# Fitting a minibinder to an OsmC family protein

The surface this binder covers has two parts: a group of helices, where methionines lie among positively charged side chains, and the loop at the start of the chain. It belongs to a eukaryotic OsmC family protein, and the binder is a 76-residue minibinder. All structures and binding outcomes here are computed rather than measured.

Target sequence: MISSAVRRLSVRVSSAASAPNAARSPFAHTVIVGDKHRLLADEPIALGGSDSGPSPYDLLLASLGACTGMTLRMYAERKALPLLGVDVTLTHAKVYADDCAGCADKPKKIDRISRTITLHGPELSAEQRKRLLQIADMCPVHRTLEASAKVVTQLAPN

Starting binder: DEDNKVLKREEFIVLGKKGRPRLLVLDFLKSGRVRVSVYADKSKKKLLDSWTVPEAQIGLFRNAQDLYEVLFGDDD

This is the structural model for those sequences.
């Protein structure tokens, strides 16, 4: 692991800061990154939220999209490609797995994330566009989502 | 000159083309940039490539293999 001097900031998600206003919205939470970046997490009104911020899966998609864009720009700079900008559009759904042959009594659902990338660069060749698409698969968040991440849980001391 | 002073160095074994082990060296410079170098092996006798990036780009990656593949994977 790279132990760079650039530290990854911690993320704190808290219902306490929104408790008076969140009495009617049980999903609203304050997201604080490194004691300086702030946003709300919530759910749509149709699902009982107050729509005051992105849902948890919206945040998951946003992290993948940001990582995708940053990785593509890093590669393009390395190769001096004429890439002017990147847009990444992502959706998520739970779907039944297409390869579940023989699971007659127990269908599997998987999380499908669809990622559509728009490359802004009229001077990009077809070969460069194809390679940029391959580079998107190398972004670290993409690889983390496809790997077996381990979540370790504990209670904070009193 | 002073901006090129190496404040910290980290070294990693990464896998190049056909699984060949390579030495990836990160020199953290006083300028706030990181010089990333690929050597053929631990001897450092043959420099294969080098690229200098802001330290924030290093922070995007959690491991040396992923960084190596994005910056230098095409060169195999």
């Amino acid at each position: 692991m790279i132990s760079s001097a650039v530290r990854r900031l911690s993320v704190r998600v808290s219902s306490a800061a929104s408790a008076p206003n969140a009495a009617r919205s049980p999903f609203a939470h304050t997201v604080i990154v490194g004691d300086k970046h702030r946003l709300l997490a919530d759910e749509p009104i149709a699902l009982g939220g107050s729509d005051s911020g992105p849902s948890p899966y919206d945040l998951l998609l946003a992290s993948l999209g940001a990582c995708t864009g940053m990785t593509l720009r890093m590669y393009a700079e390395r190769k001096a490609l004429p890439l002017l900008g990147v847009d990444v559009t992502l959706t998520h759904a739970k779907v039944y797995a297409d390869d579940c042959a023989g699971c007659a009594d127990k269908p599997k659902k998987i999380d499908r994330i669809s990622r559509t990338i728009t490359l802004h660069g009229p001077e990009l060749s077809a070969e460069q566009r194809k390679r940029l698409l391959q580079i998107a698969d190398m972004c670290p968040v993409h690889r983390t989502l496809e790997a077996s991440a381990k979540v370790v849980t504990q209670l904070a001391p009193n | 000159d002073e901006d090129n002073k190496v404040l910290k160095r980290e070294e990693f074994i990464v896998l190049g083309k056909k699984g060949r082990p390579r030495l990836l060296v990160l020199d953290f410079l006083k300028s706030g940039r990181v010089r990333v170098s690929v050597y053929a092996d631990k001897s450092k006798k043959k420099l294969l490539d080098s690229w200098t990036v802001p330290e924030a780009q290093i922070g995007l990656f959690r491991n040396a293999q992923d960084l190596y593949e994005v910056l230098f994977g095409d060169d195999d």

Each round mutates the baseline, the best design so far. Target residues are always labelled as such; all others are the binder's.

## Round 1: Lys8Gln and Glu10Ile

Q: Do Lys8Gln and Glu10Ile give better predicted affinity than the starting design has?

A: No, about equal, so neither is kept. On the first strand, Glu10 hydrogen-bonds to target Ser3, whereas Ile10 rests against target Ala5. Position 8 only grazes the target either way. The new nonpolar contact may offset the lost hydrogen bonds.

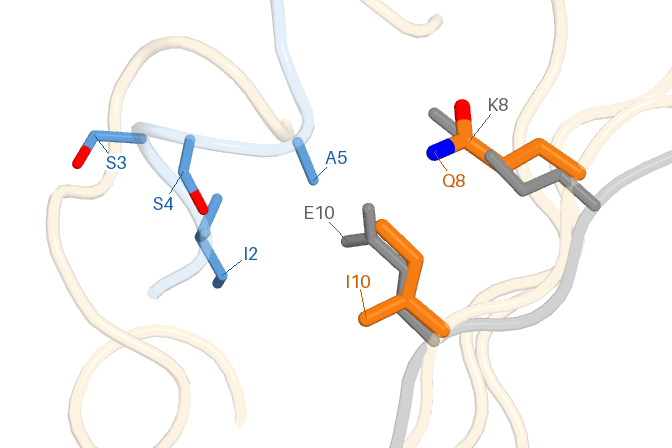
Glu10Ile and Lys8Gln by target Ile2 through Ala5, with old side chains gray, new ones orange and target residues blue. Each close-up shows one of several predicted models, with close polar atoms joined by dashes; the text counts only contacts that most of the models share.

## Round 2: Glu10Gln

Q: Up, down, or flat: predicted binding after Glu10Gln?

A: Flat, and the baseline stands. Glutamine keeps the hydrogen bond to the backbone of target Ser3 but loses the one to its side chain. The negative charge seems dispensable in this design.

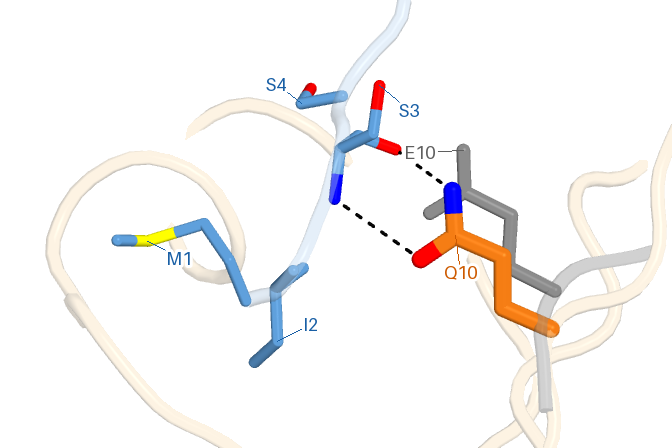
Glu10Gln beside target Met1 through Ser4.

## Round 3: Leu26Phe

Q: Does Leu26Phe improve predicted binding, or is it a liability?

A: It improves predicted binding and joins the baseline. Old and new side chains both sit against target Ile2 from the second strand. No new partner appears, but the larger ring plausibly covers that hydrophobic side chain more fully.

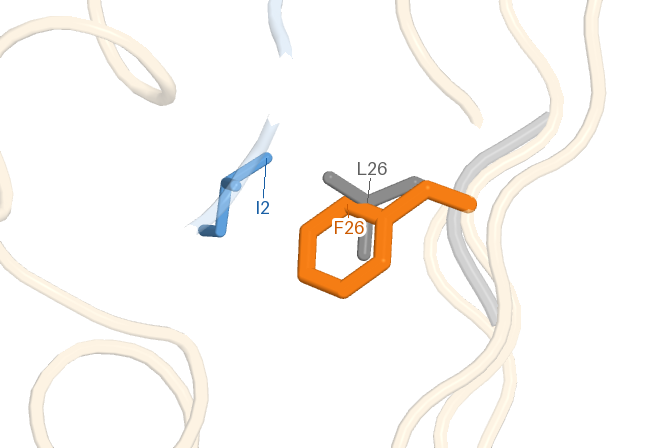
Leu26Phe with target Ile2.

## Round 4: Leu67Ile and Glu69Ser

Q: Do Leu67Ile and Glu69Ser give better modelled affinity than the baseline has?

A: No, poorer, and both are dropped. In the second helix, Ile67 engages target Ile2, which leucine only brushed. Ser69 touches target Met138 but gives up glutamate's salt bridge to target Arg143. That loss may be the cost, though both new residues also tend to suit helices less well, and neither is tested alone.

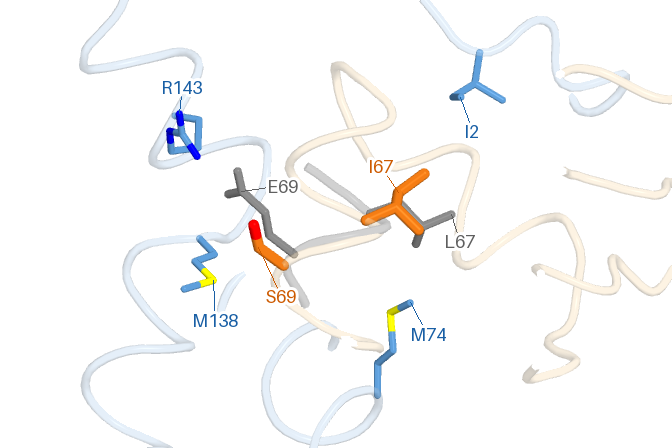
Glu69Ser and Leu67Ile with target Ile2, Met74, Met138 and Arg143.

## Round 5: Trp51His and Gly59Glu

Q: Up, down, or flat: computed binding after Trp51His and Gly59Glu?

A: Far down, so the baseline stays. On the fourth strand, Trp51 lies across target Glu77 and Arg78, while the smaller histidine reaches only the arginine. In the first helix, the Gly59 backbone hydrogen-bonds to target Arg8, but Glu59 finds no lasting partner. Either mutation could be responsible.

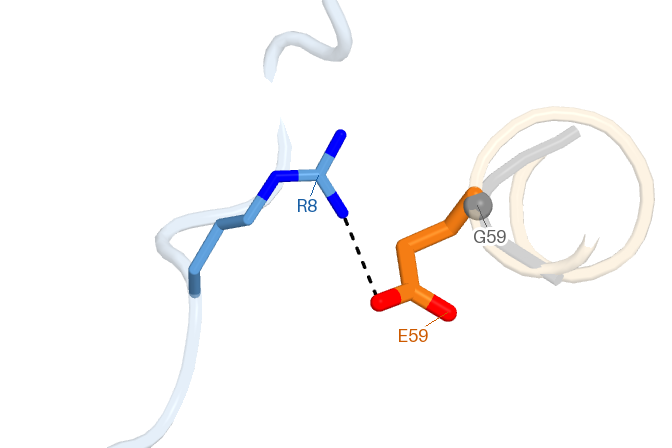
Gly59Glu with target Arg8.

## Round 6: Asp74Gln and Asp75Glu

Q: Is the pair Asp74Gln and Asp75Glu predicted to improve binding, or to be a liability?

A: A liability, and it is set aside. In the second helix, Asp74 hydrogen-bonds to target Tyr75, touches target Lys79 and forms a salt bridge with target Arg131. Neutral Gln74 holds only that arginine, now by a hydrogen bond. Glu75 loses aspartate's salt bridges to target Arg78 and Lys79 despite keeping the charge, which hints that geometry matters too.

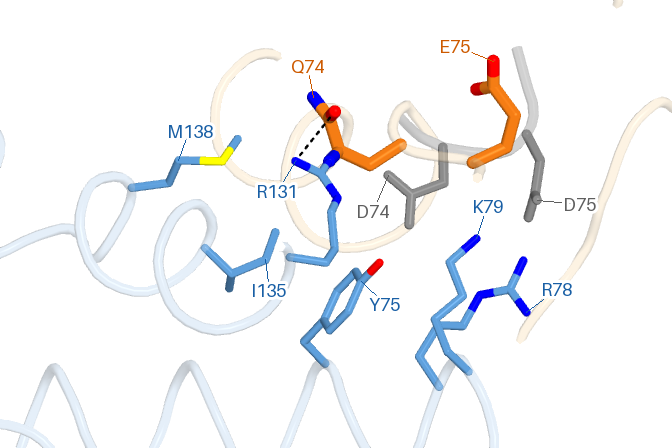
Asp74Gln and Asp75Glu near target Tyr75, Arg78, Lys79 and Arg131.

## Round 7: Ala64Lys

Q: Does Ala64Lys give better predicted affinity than the baseline has?

A: No, poorer, so alanine stays. Ala64, in the second helix, lightly touches target Ile2. Lysine puts a positive charge near target Arg7, and the hydrogen bonds from Lys8 and Glu10 to target Ser3 disappear. Added bulk or repulsion may displace the target's loop.

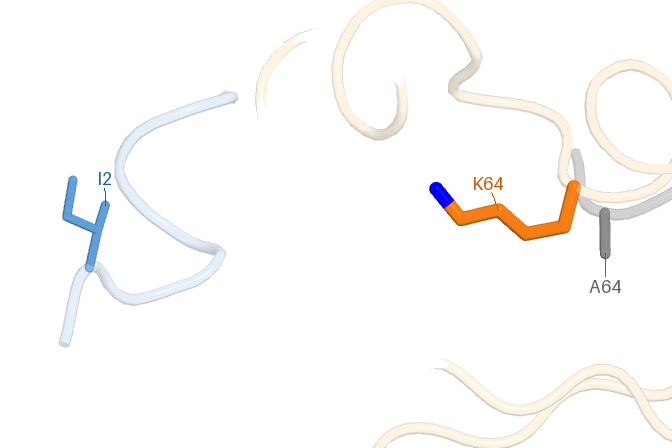
Ala64Lys with target Ile2.

## Round 8: Leu71Asp and Asp74Ala

Q: Up, down, or flat: predicted binding after Leu71Asp and Asp74Ala?

A: Sharply down, and neither is kept. The variant cannot be placed reliably on the target, so its contacts are unknown. In the baseline, Leu71 leans on target Arg78 and hydrogen-bonds to it through the backbone. Aspartate removes that nonpolar surface, while Ala74 lacks the group that holds target Tyr75 and Arg131. Together they probably loosen the second helix's grip.

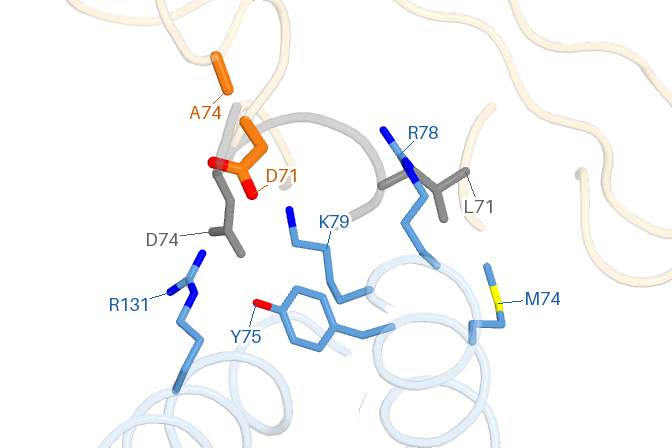
Asp74Ala and Leu71Asp laid onto the earlier design's pose, with target Met74, Tyr75, Arg78, Lys79 and Arg131.

## Round 9: Leu60Gln and Leu67Val

Q: Do Leu60Gln and Leu67Val improve modelled binding, or are they a liability?

A: They are a predicted liability and are discarded. In the first helix, Leu60 contacts target Met70 and Pro140. Glutamine keeps the proline but trades the methionine for target Arg8, while Val67 merely skims target Ile2. A polar amide may suit the hydrophobic patch poorly, though valine could share the blame.

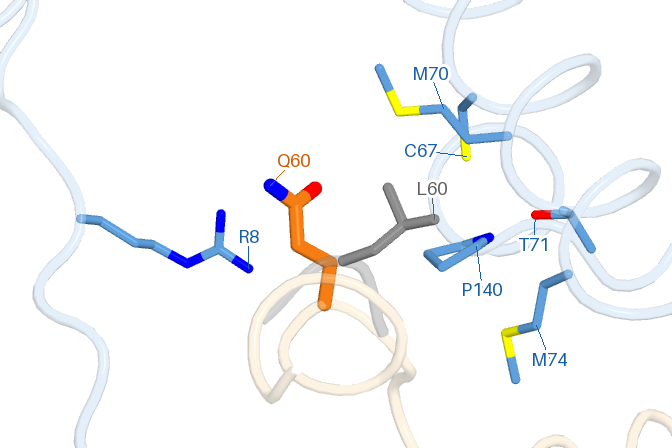
Leu60Gln with target Arg8, Met70, Met74 and Pro140.

## Round 10: Leu60Phe

Q: Does Leu60Phe give better computed affinity than the baseline has?

A: Yes, better, and it is carried forward. Phenylalanine retains target Met70 and Pro140 and adds target Cys67, Thr71 and Met74. Nearby, Arg62 replaces Phe61 against target Pro140. The broad ring appears to fill a largely nonpolar patch that leucine only partly covers.

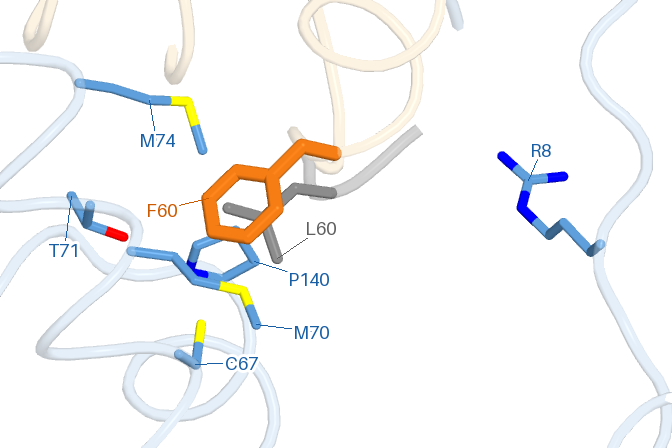
Leu60Phe with target Cys67, Met70, Thr71, Met74 and Pro140.

## Round 11: Trp51Asn

Q: Up, down, or flat: expected binding after Trp51Asn?

A: Down, so tryptophan remains. Asparagine still touches target Arg78, but Leu71 loses its packing and backbone hydrogen bond there and meets target Met74 instead. The large indole may hold the arginine where the second helix can use it, which would also fit the histidine variant.

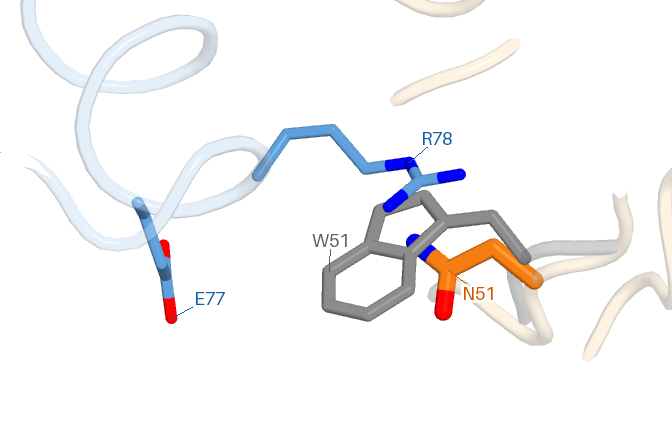
Trp51Asn beside target Glu77 and Arg78.

## Round 12: Gly59Glu and Ala64Met

Q: Do Gly59Glu and Ala64Met improve predicted binding, or are they a liability?

A: They are a large predicted liability, and the baseline holds. Position 59 swaps a faint contact with target Arg8 for faint ones with target Ile2, Ala5 and Val6. Met64 loses alanine's contact with target Ile2, and Glu10 releases target Ser3. Larger side chains may crowd the target's loop, consistent with rounds 5 and 7, but their separate effects are unresolved.

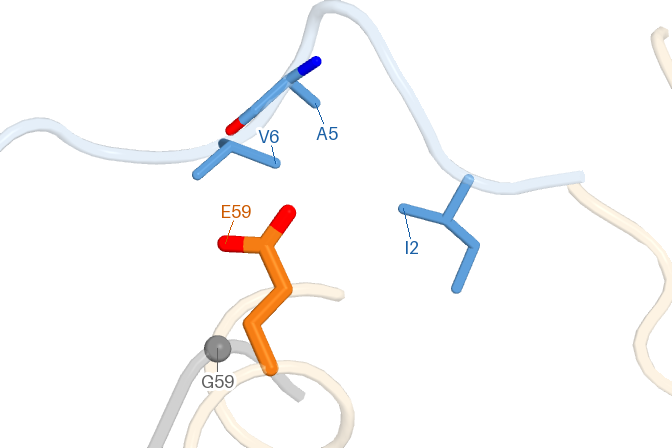
Gly59Glu with target Ile2, Ala5 and Val6.

## Round 13: Phe12Ile and Glu55Lys

Q: Do Phe12Ile and Glu55Lys give better predicted affinity than the baseline has?

A: Yes, better, and both enter the baseline. On the first strand, Ile12 keeps target Ile2 but loses target Met1. In the first helix, Glu55 hydrogen-bonds to target Ser4 and Ala5, whereas Lys55 scarcely reaches the serine. These losses do not explain the gain. However, Lys8 now hydrogen-bonds to target Ser4 and Glu10 meets target Ile2, so the loop may settle better along the first strand.

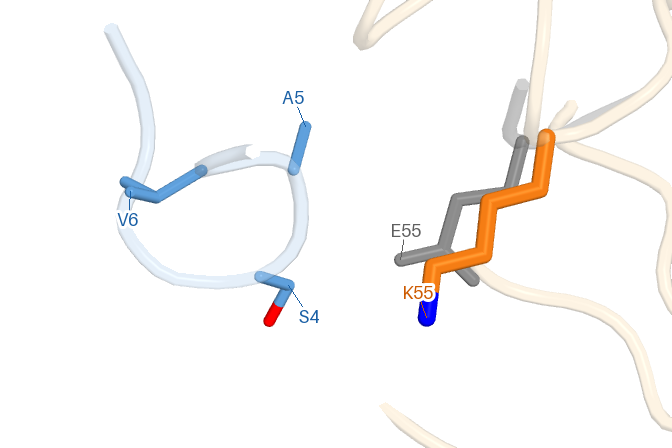
Glu55Lys with target Ser4, Ala5 and Val6.

## Round 14: Asn63Ser and Asp75Phe

Q: Up, down, or flat: modelled binding after Asn63Ser and Asp75Phe?

A: Steeply down, and the pair is dropped. Asn63, in the loop between the helices, grazes target Met1, and serine loses even that. Phe75 replaces the salt bridges to target Arg78 and Lys79 with glancing contact. Asp74 gains a salt bridge to that lysine, apparently too little to compensate.

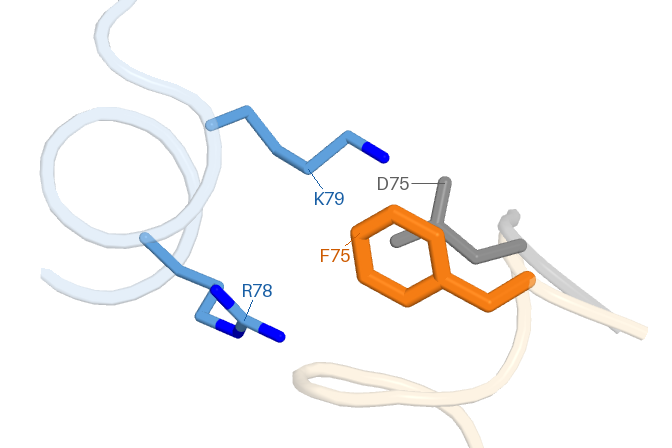
Asp75Phe beside target Arg78 and Lys79.

## Round 15: Asp75Phe

Q: Does Asp75Phe alone improve computed binding, or is it a liability?

A: It's a severe predicted liability, so aspartate stays. No dependable bound arrangement emerges from which to read new contacts. An uncharged ring cannot form salt bridges with target Arg78 and Lys79, the likely reason, and this mutation is enough to account for the previous fall.

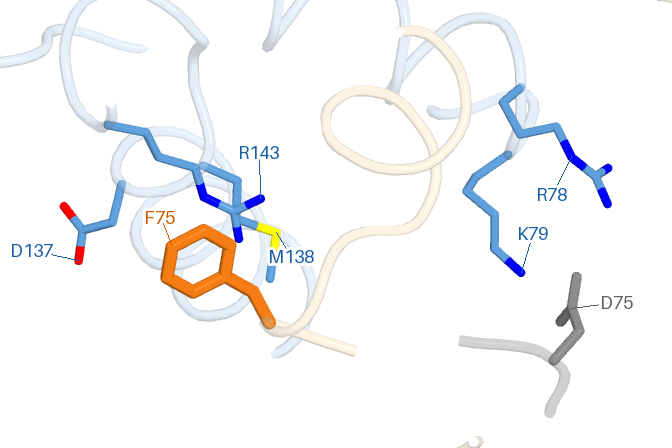
Asp75Phe laid onto the earlier design's pose, with target Arg78, Lys79, Asp137, Met138 and Arg143.

## Round 16: Asn63Ser

Q: Does Asn63Ser alone give better predicted affinity than the baseline has?

A: No, about equal, and it is not adopted. Both small polar side chains only brush target Met1, so there seems little to gain or lose.

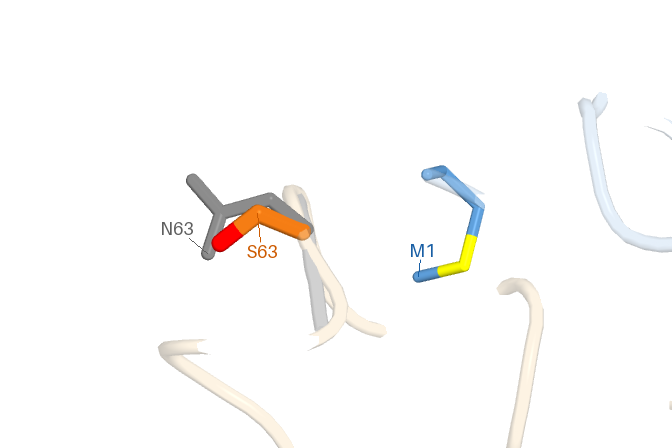
Asn63Ser with target Met1.

## Round 17: Glu10Gly

Q: Up, down, or flat: predicted binding after Glu10Gly?

A: Down, and glutamate stays. Glu10 now lies against target Ile2 and hydrogen-bonds to the backbones and side chains of target Ser3 and Ser4. Glycine only grazes target Met1, and Lys8 and Ile12 also lose their hold. Since isoleucine and glutamine were tolerated earlier, having a side chain may matter more than its charge, or the position may count for more in this baseline.

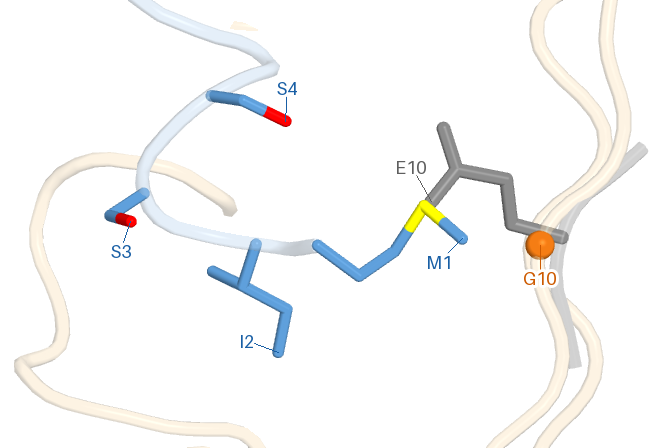
Glu10Gly beside target Met1 through Ser4.

## The final design

The best design carries Phe12Ile, Leu26Phe, Glu55Lys and Leu60Phe. It is predicted to bind far better than the start, with a confidently modelled interface.

Final binder: DEDNKVLKREEIIVLGKKGRPRLLVFDFLKSGRVRVSVYADKSKKKLLDSWTVPKAQIGFFRNAQDLYEVLFGDDD

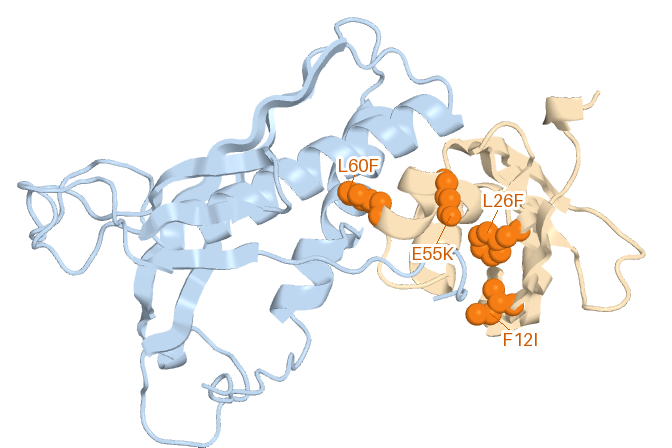
The whole final complex, with the target pale blue, the binder pale orange and side chains that differ from the start as orange spheres.

## What this target wants

The predictions favor aromatic rings on two hydrophobic spots: Phe60 on the patch around target Met70, Met74 and Pro140, and Phe26 on target Ile2, alongside Ile12 and Phe28.

They also favor acids facing the target's basic residues. The clearest case is Asp75 with target Arg78 and Lys79. Paired mutations suggest the same for Asp74 with target Arg131 and Glu69 with target Arg143. Around target Arg78, bulky Trp51 is preferred, probably with nonpolar Leu71.

Along the target's opening loop, the favored design hydrogen-bonds through Lys8 and Glu10 and keeps Gly59 and Ala64 small. Ile12 and Lys55 are supported only as a pair, and position 59 is never changed alone.

The predictions argue against replacing the acid at 75 with a hydrophobic ring, shrinking Trp51, reducing position 10 to glycine, or putting a long side chain at 64, including a positive one near target Arg7.